User: How does a small protein grip an exposed strand edge, with backbone groups to satisfy, beside a helix that mixes oily and acidic side chains? That is the problem on this bacterial putative pterin-4-alpha-carbinolamine dehydratase.

Target: MPVLGDSEVEQRLKELGDWRRAGGGEEAPCIERDFRFGDFAAAISFVDHVAERAEAANHHPDILVHGWNKVRLTLSTHSQGGLTDADFALAREIDALA

Starting minibinder: MSFFDALKKGYPFMIEEDDDGLTVYVYFTGSSLTLELVEEAKERARRLLRRFRPDASDAEVSSLDILIKPKGGGKYYFPFEIRFEKKKE

Computed backbone of the complex, before any changes:
């Protein structure tokens, strides 16, 4: 998949809603979203479902569990050094799980 | 050096201390993150404190972060960063 330009990224982010740009400069561009759950068990269950989707897509976010009930997901296509449609496709699947 | 970098160099754990407490770094590998794994990580961290920092062995977990990384073949690394508050002397 080709690396998306800035205007393409902005268009896809507009369609997603709660994902934001991050990285840049010396770090590769990425998108990330913060999720909050009612308790730790719910956060862990969400992470398990995200992992299932990541395996199916062969595309893996960084997953940070923190603050007991919070999860931050970060997507980038590291092999391409930027954002691709694979990042946005997985972001849409993840949003459907929340 | 990050804990993940230390792990790649063969360090199975780390313990760091600052003014507010101690951080114990442990890792696991597996196919899923479960509540049972989290409890095992906390228990392993407590065992390491008892062994290497007996002066802090009664410290309580104050926070726990997990930065999940893929390992391949449907497996993941689960590096835990487990912070303990020091009891006041």
């Amino acid at each position: 998949m080709p690396v998306l330009g800035d205007s393409e990224v902005e268009q896809r982010l507009k369609e997603l809603g709660d994902w934001r740009r991050a990285g840049g400069g010396e770090e590769a561009p990425c998108i990330e979203r913060d999720f909050r759950f009612g308790d730790f068990a719910a956060a862990i269950s969400f992470v398990d479902h995200v992992a299932e989707r990541a395996e199916a897509a062969n595309h893996h976010p960084d997953i940070l569990v923190h603050g007991w009930n919070k999860v931050r997901l970060t997507l980038s296509t590291h092999s391409q050094g930027g954002l691709t449609d694979a990042d946005f496709a997985l972001a849409r699947e993840i949003d459907a799980l929340a | 050096m990050s804990f993940f970098d230390a792990l790649k160099k063969g360090y199975p754990f780390m313990i760091e201390e600052d003014d507010d407490g101690l951080t114990v770094y442990v890792y696991f590998t597996g196919s899923s993150l479960t509540l049972e794994l989290v409890e095992e990580a906390k228990e392993r961290a407590r065992r390491l404190l008892r062994r290497f920092r007996p002066d802090a062995s009664d410290a309580e977990v104050s926070s726990l972060d997990i930065l999940i990384k893929p390992k391949g073949g449907g497996k993941y690394y689960f590096p835990f960063e487990i912070r303990f508050e020091k009891k006041k002397e």

Expert: All structures and binding outcomes here are predictions from modelling, not measurements. The binder pairs its third strand with that edge, its I66 and I68 making backbone hydrogen bonds to target V65 and I63. Binder L33, L35, V38 and Y76 lie against the target helix. Each step mutates the parent, meaning the best design so far.

User: What does S32R do in the binder's loop?

Expert: S32R makes the modelled interaction much stronger and is carried forward. Serine only grazes target D48, whereas the longer, positively charged arginine forms a salt bridge with it.

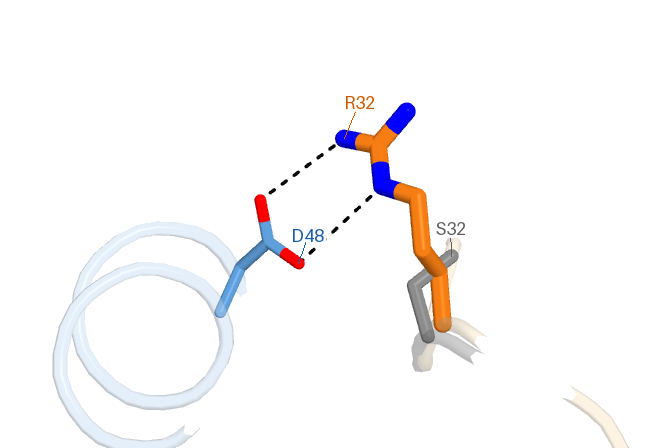
S32R beside target D48, with the old side chain gray, the new one orange and target residues blue. The close-ups each come from a single predicted structure, whose polar contacts are dashed; the text follows the consensus of the predictions, so the two can differ.

User: And F4Y with L35F?

Expert: The modelled interaction gets weaker, so the parent stays. In the binder's second helix, L35 touches target F40, A41 and I44; phenylalanine loses I44, although binder K69 gains packing against target D62. Position 4, in the first helix, has no stable contact either way. The lost packing may matter, but this step cannot separate the mutations.

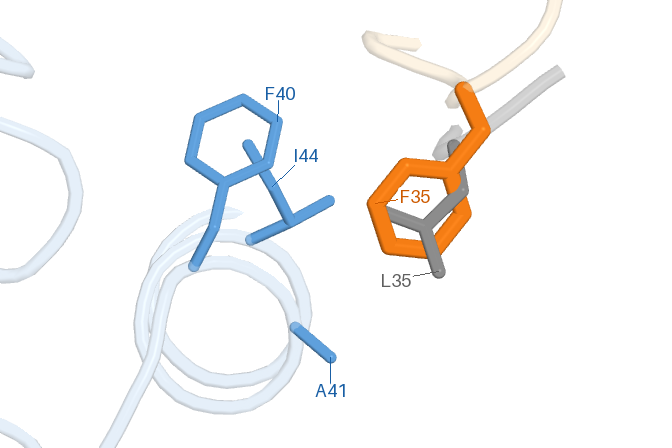
L35F with target F40, A41 and I44.

User: What if R32E reverses the loop's charge?

Expert: Predicted binding is far weaker. The parent's arginine pairs with target D48, while this variant has no reliable bound arrangement. Glutamate probably replaces attraction with repulsion.

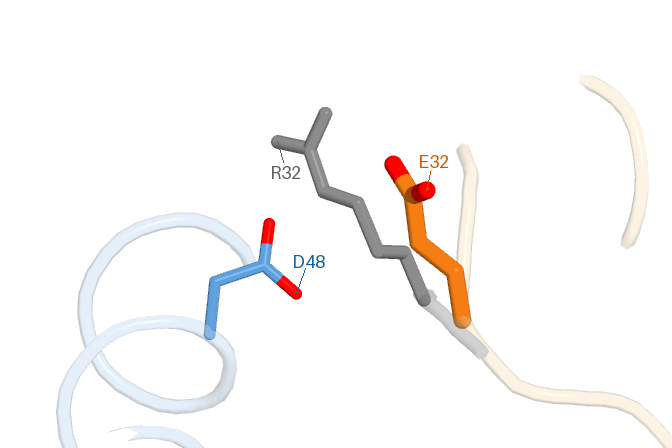
R32E with target D48.

User: How does V38L fare in the second helix?

Expert: It greatly weakens the modelled interaction. Both side chains rest on target F40, so the contacts leave the loss unexplained; leucine may fit this space less well than compact valine.

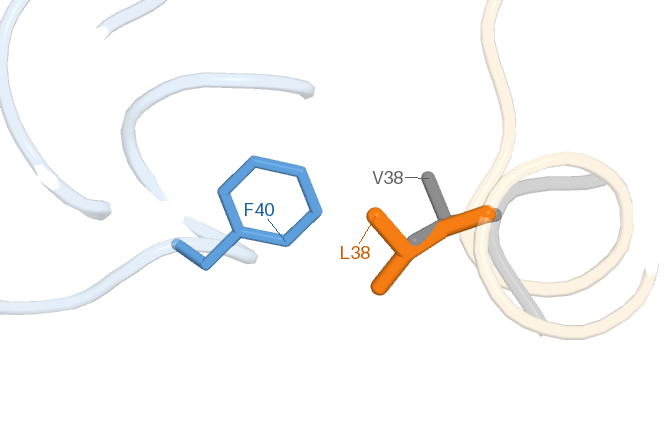
V38L with target F40.

User: What about R32K plus Y76R?

Expert: Together they leave the modelled interaction much weaker, with no dependable placement of the binder. In the parent, R32 pairs with target D48, and Y76, on the fourth strand, lies against target A51 and H60 while hydrogen bonding to E55. Lysine keeps the charge with less reach, and arginine lacks tyrosine's ring; either change could be responsible.

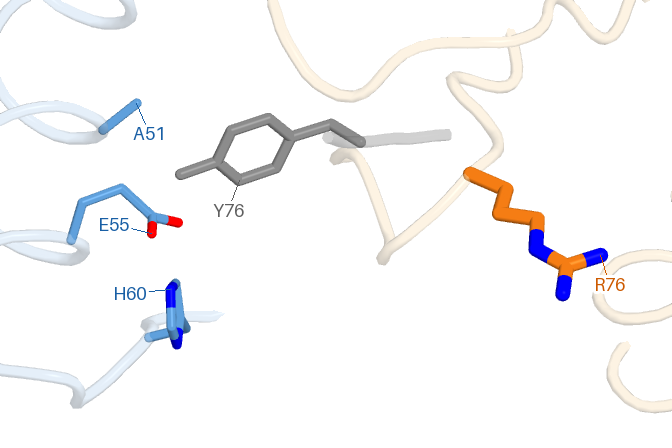
Y76R laid onto the parent's pose, with target A51, E55 and H60.

User: What happens with L67Y on the binder's third strand?

Expert: The modelled interaction is essentially unchanged, and the parent is kept. Tyrosine touches target L64 just as leucine does, suggesting room for a ring. Binder K69 adds packing against target D62 without evident benefit.

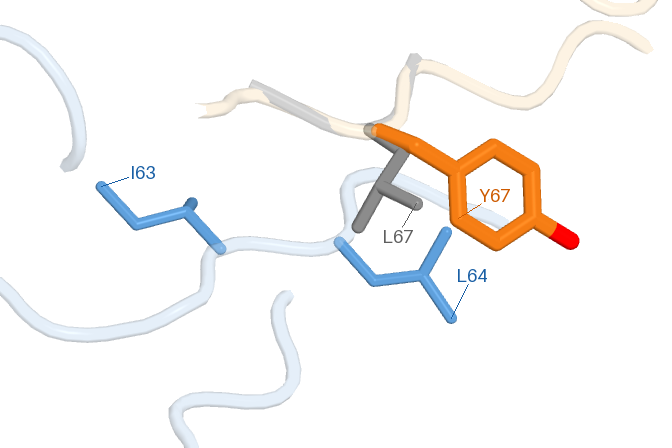
L67Y with target I63 and L64.

User: And L33V, in the loop?

Expert: L33V weakens the computed interaction. Leucine contacts target I44, and valine contacts both I44 and V47. The extra neighbor does not explain the loss, though the shorter side chain may cover this oily patch less snugly.

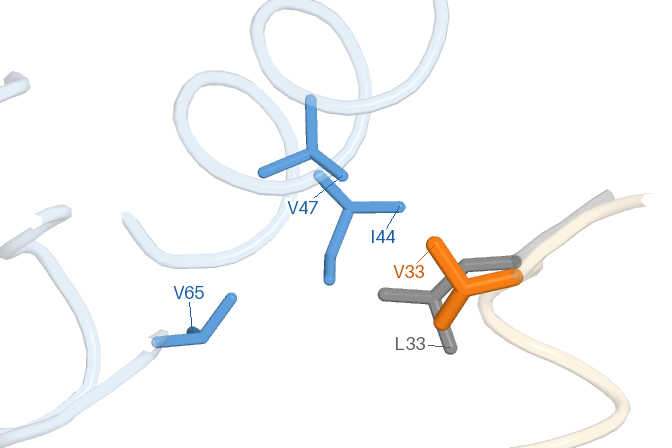
L33V with target I44, V47 and V65.

User: What comes of S63T with Y76Q?

Expert: A much weaker modelled interaction results, and the binder's placement becomes uncertain. In the parent, third-strand S63 only brushes target W68, whereas Y76 engages target A51, H60 and E55. Losing the aromatic ring is the likelier cause, but neither mutation is tested alone.

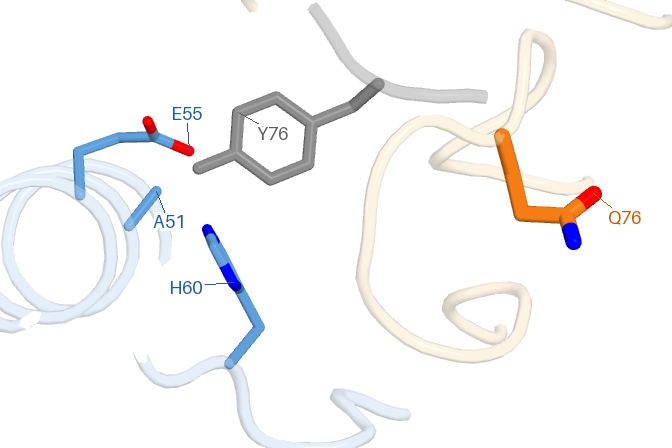
Y76Q laid onto the parent's pose, with target A51, E55 and H60.

User: How about I66Y?

Expert: The predicted interaction weakens sharply. Isoleucine both packs against target V65 and pairs with its backbone; with tyrosine, no convincing complex emerges. A bulky ring may be hard to accommodate where the strands meet.

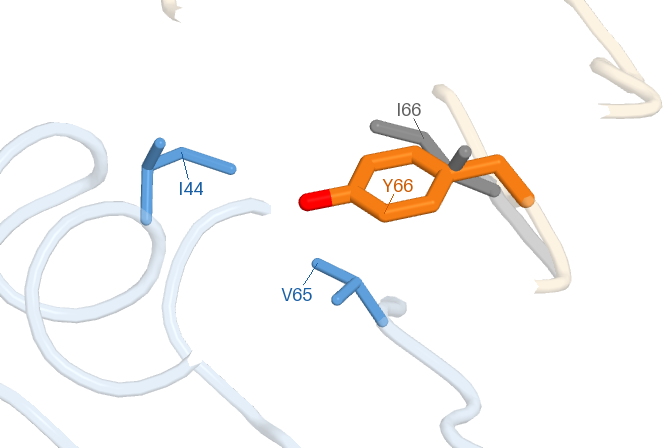
I66Y with target I44 and V65.

User: What does V38E do?

Expert: With V38E the modelled interaction gets weaker. Glutamate still touches target F40, but a charged group is presumably a poor partner for that nonpolar ring, since shielding a charge from water is costly.

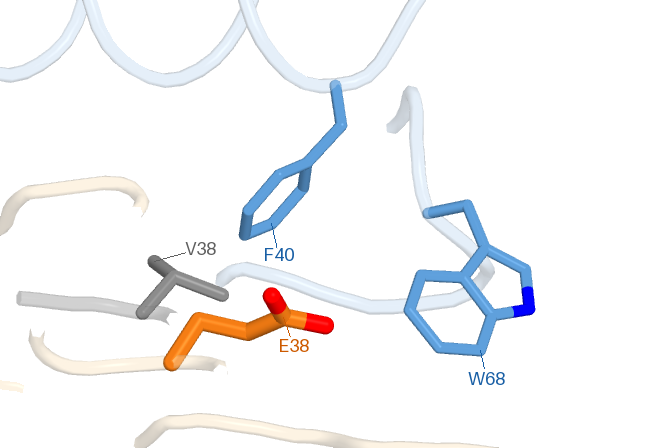
V38E with target F40 and W68.

User: And V38M at the same position?

Expert: Modelled binding becomes far weaker. Methionine keeps the contact with target F40 and also reaches W68, so lost contacts are not the explanation. Leucine, glutamate and methionine all extend farther than valine, which suggests that compact shape matters here.

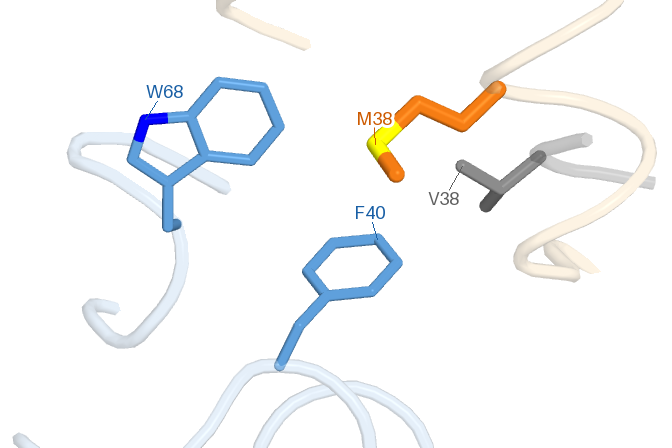
V38M with target F40 and W68.

User: What follows from F52H with P79L?

Expert: The modelled interaction gets stronger, and both mutations join S32R in the parent. Neither position 52, in the second helix, nor 79, in the fourth strand, holds a stable target contact before or after. An effect on the binder's own fold is possible, but the contacts offer no explanation, and neither mutation can be credited alone.

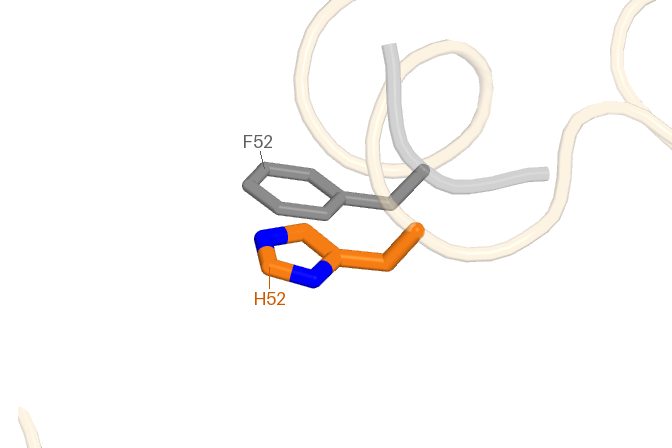
F52H, with no target residue close enough to draw.

User: On that parent, what about L35F with V61L?

Expert: Predicted binding holds about level, so neither is kept. Here binder position 35 touches target F40 and A41 with either side chain, and loop position 61 stays against target W68. This parent's L35 already lacks the contact with target I44, which might make phenylalanine less costly, though V61L could also compensate.

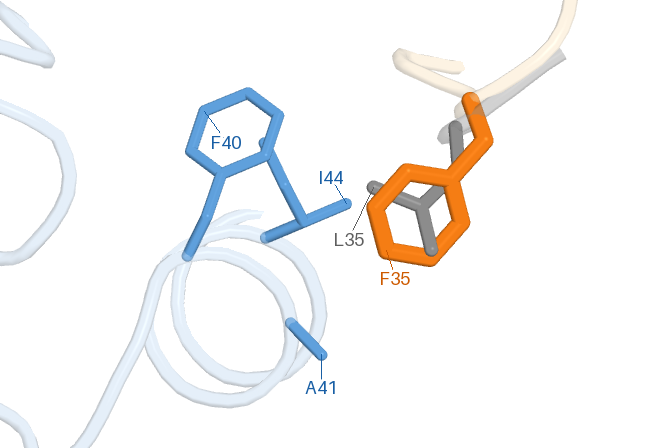
L35F with target F40, A41 and I44.

User: And F4Y by itself?

Expert: It makes no appreciable difference to the modelled interaction, and the parent stands. Neither ring makes lasting contact with the target. This points toward L35F as the cause of the earlier loss alongside F4Y, although the parent has since changed.

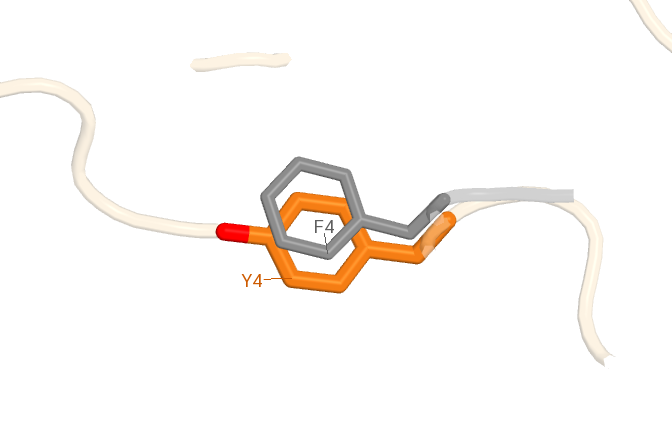
F4Y, with no target residue near enough to show.

User: How do R32N and I66F fare together?

Expert: They make the modelled interaction much weaker. Asparagine gives up the salt bridge to target D48. Phenylalanine keeps the backbone bond and packing with target V65 and adds F40 and I44, but binder L35 loses target A41, and binder Y76 loses target A51 and H60. The ring may wedge the surfaces apart, though its effect cannot be separated from the missing charge.

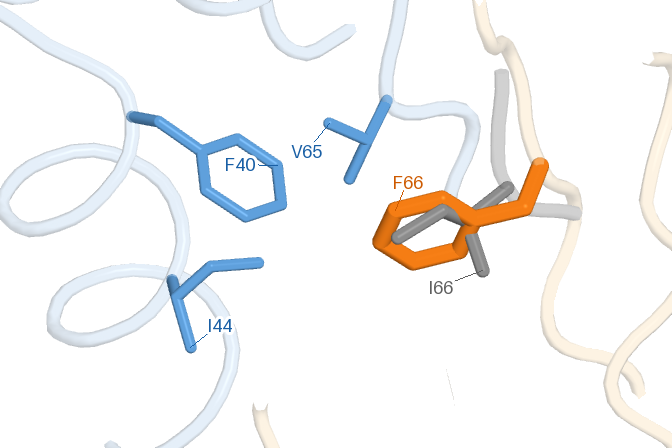
I66F with target F40, I44 and V65.

User: What about L64Y with I68V, both on the binder's third strand?

Expert: The computed interaction is weaker, so the pair is dropped. Binder L64 rests on target W68, whereas tyrosine merely skims target F40. Valine preserves isoleucine's backbone bond and packing with target I63. Losing the W68 contact is a plausible cause, but the smaller valine may contribute.

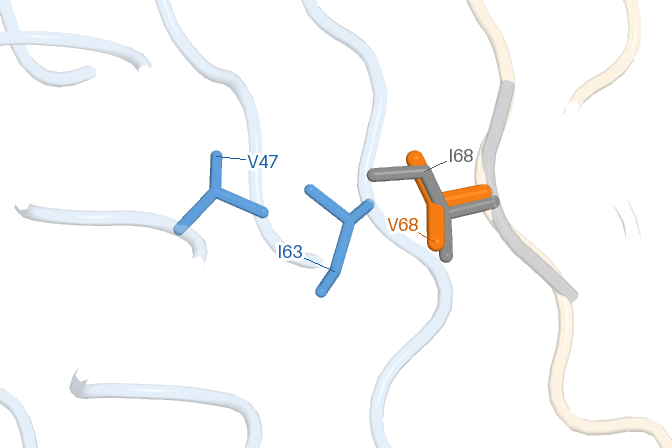
I68V with target V47 and I63.

User: Which design comes out best overall?

Expert: The one carrying S32R, F52H and P79L, whose modelled interaction is much stronger than the starting design's and whose interface is confidently predicted.

Final sequence: MSFFDALKKGYPFMIEEDDDGLTVYVYFTGSRLTLELVEEAKERARRLLRRHRPDASDAEVSSLDILIKPKGGGKYYFLFEIRFEKKKE

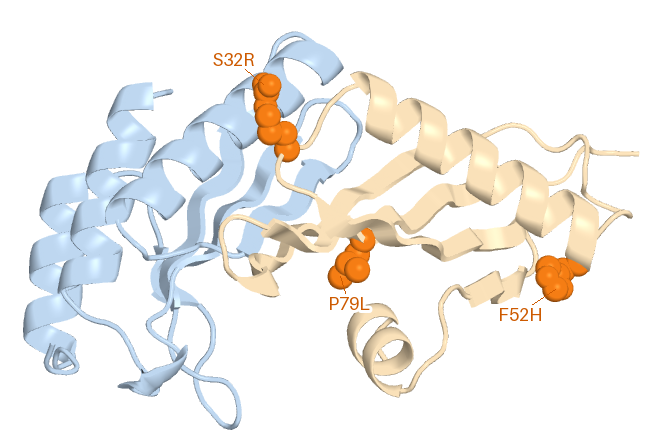
The final complex, with the target pale blue, the binder pale orange and side chains that differ from the start as orange spheres.

User: So what does this target want from a binder?

Expert: The predictions favor a paired strand, with binder I66 and I68 bonded to the backbone of target V65 and I63. Around it they favor aliphatic side chains of matched size: L33 on target I44, L35 and compact V38 on target F40, and V61 and L64 on target W68. The target's acids take complementary partners: binder R32 for D48, K69 for D62, and Y76 for E55, its ring also covering target A51 and H60. Away from the interface, binder H52 and L79 are favored as a pair.

They disfavor a negative charge at binder position 32, shortening 33 to valine, longer side chains at 38 and aromatic bulk at 66. Replacing Y76 also looks risky, though that evidence comes only from paired mutations. Touching more target residues does not by itself strengthen predicted binding; matching charge and shape appears to matter more.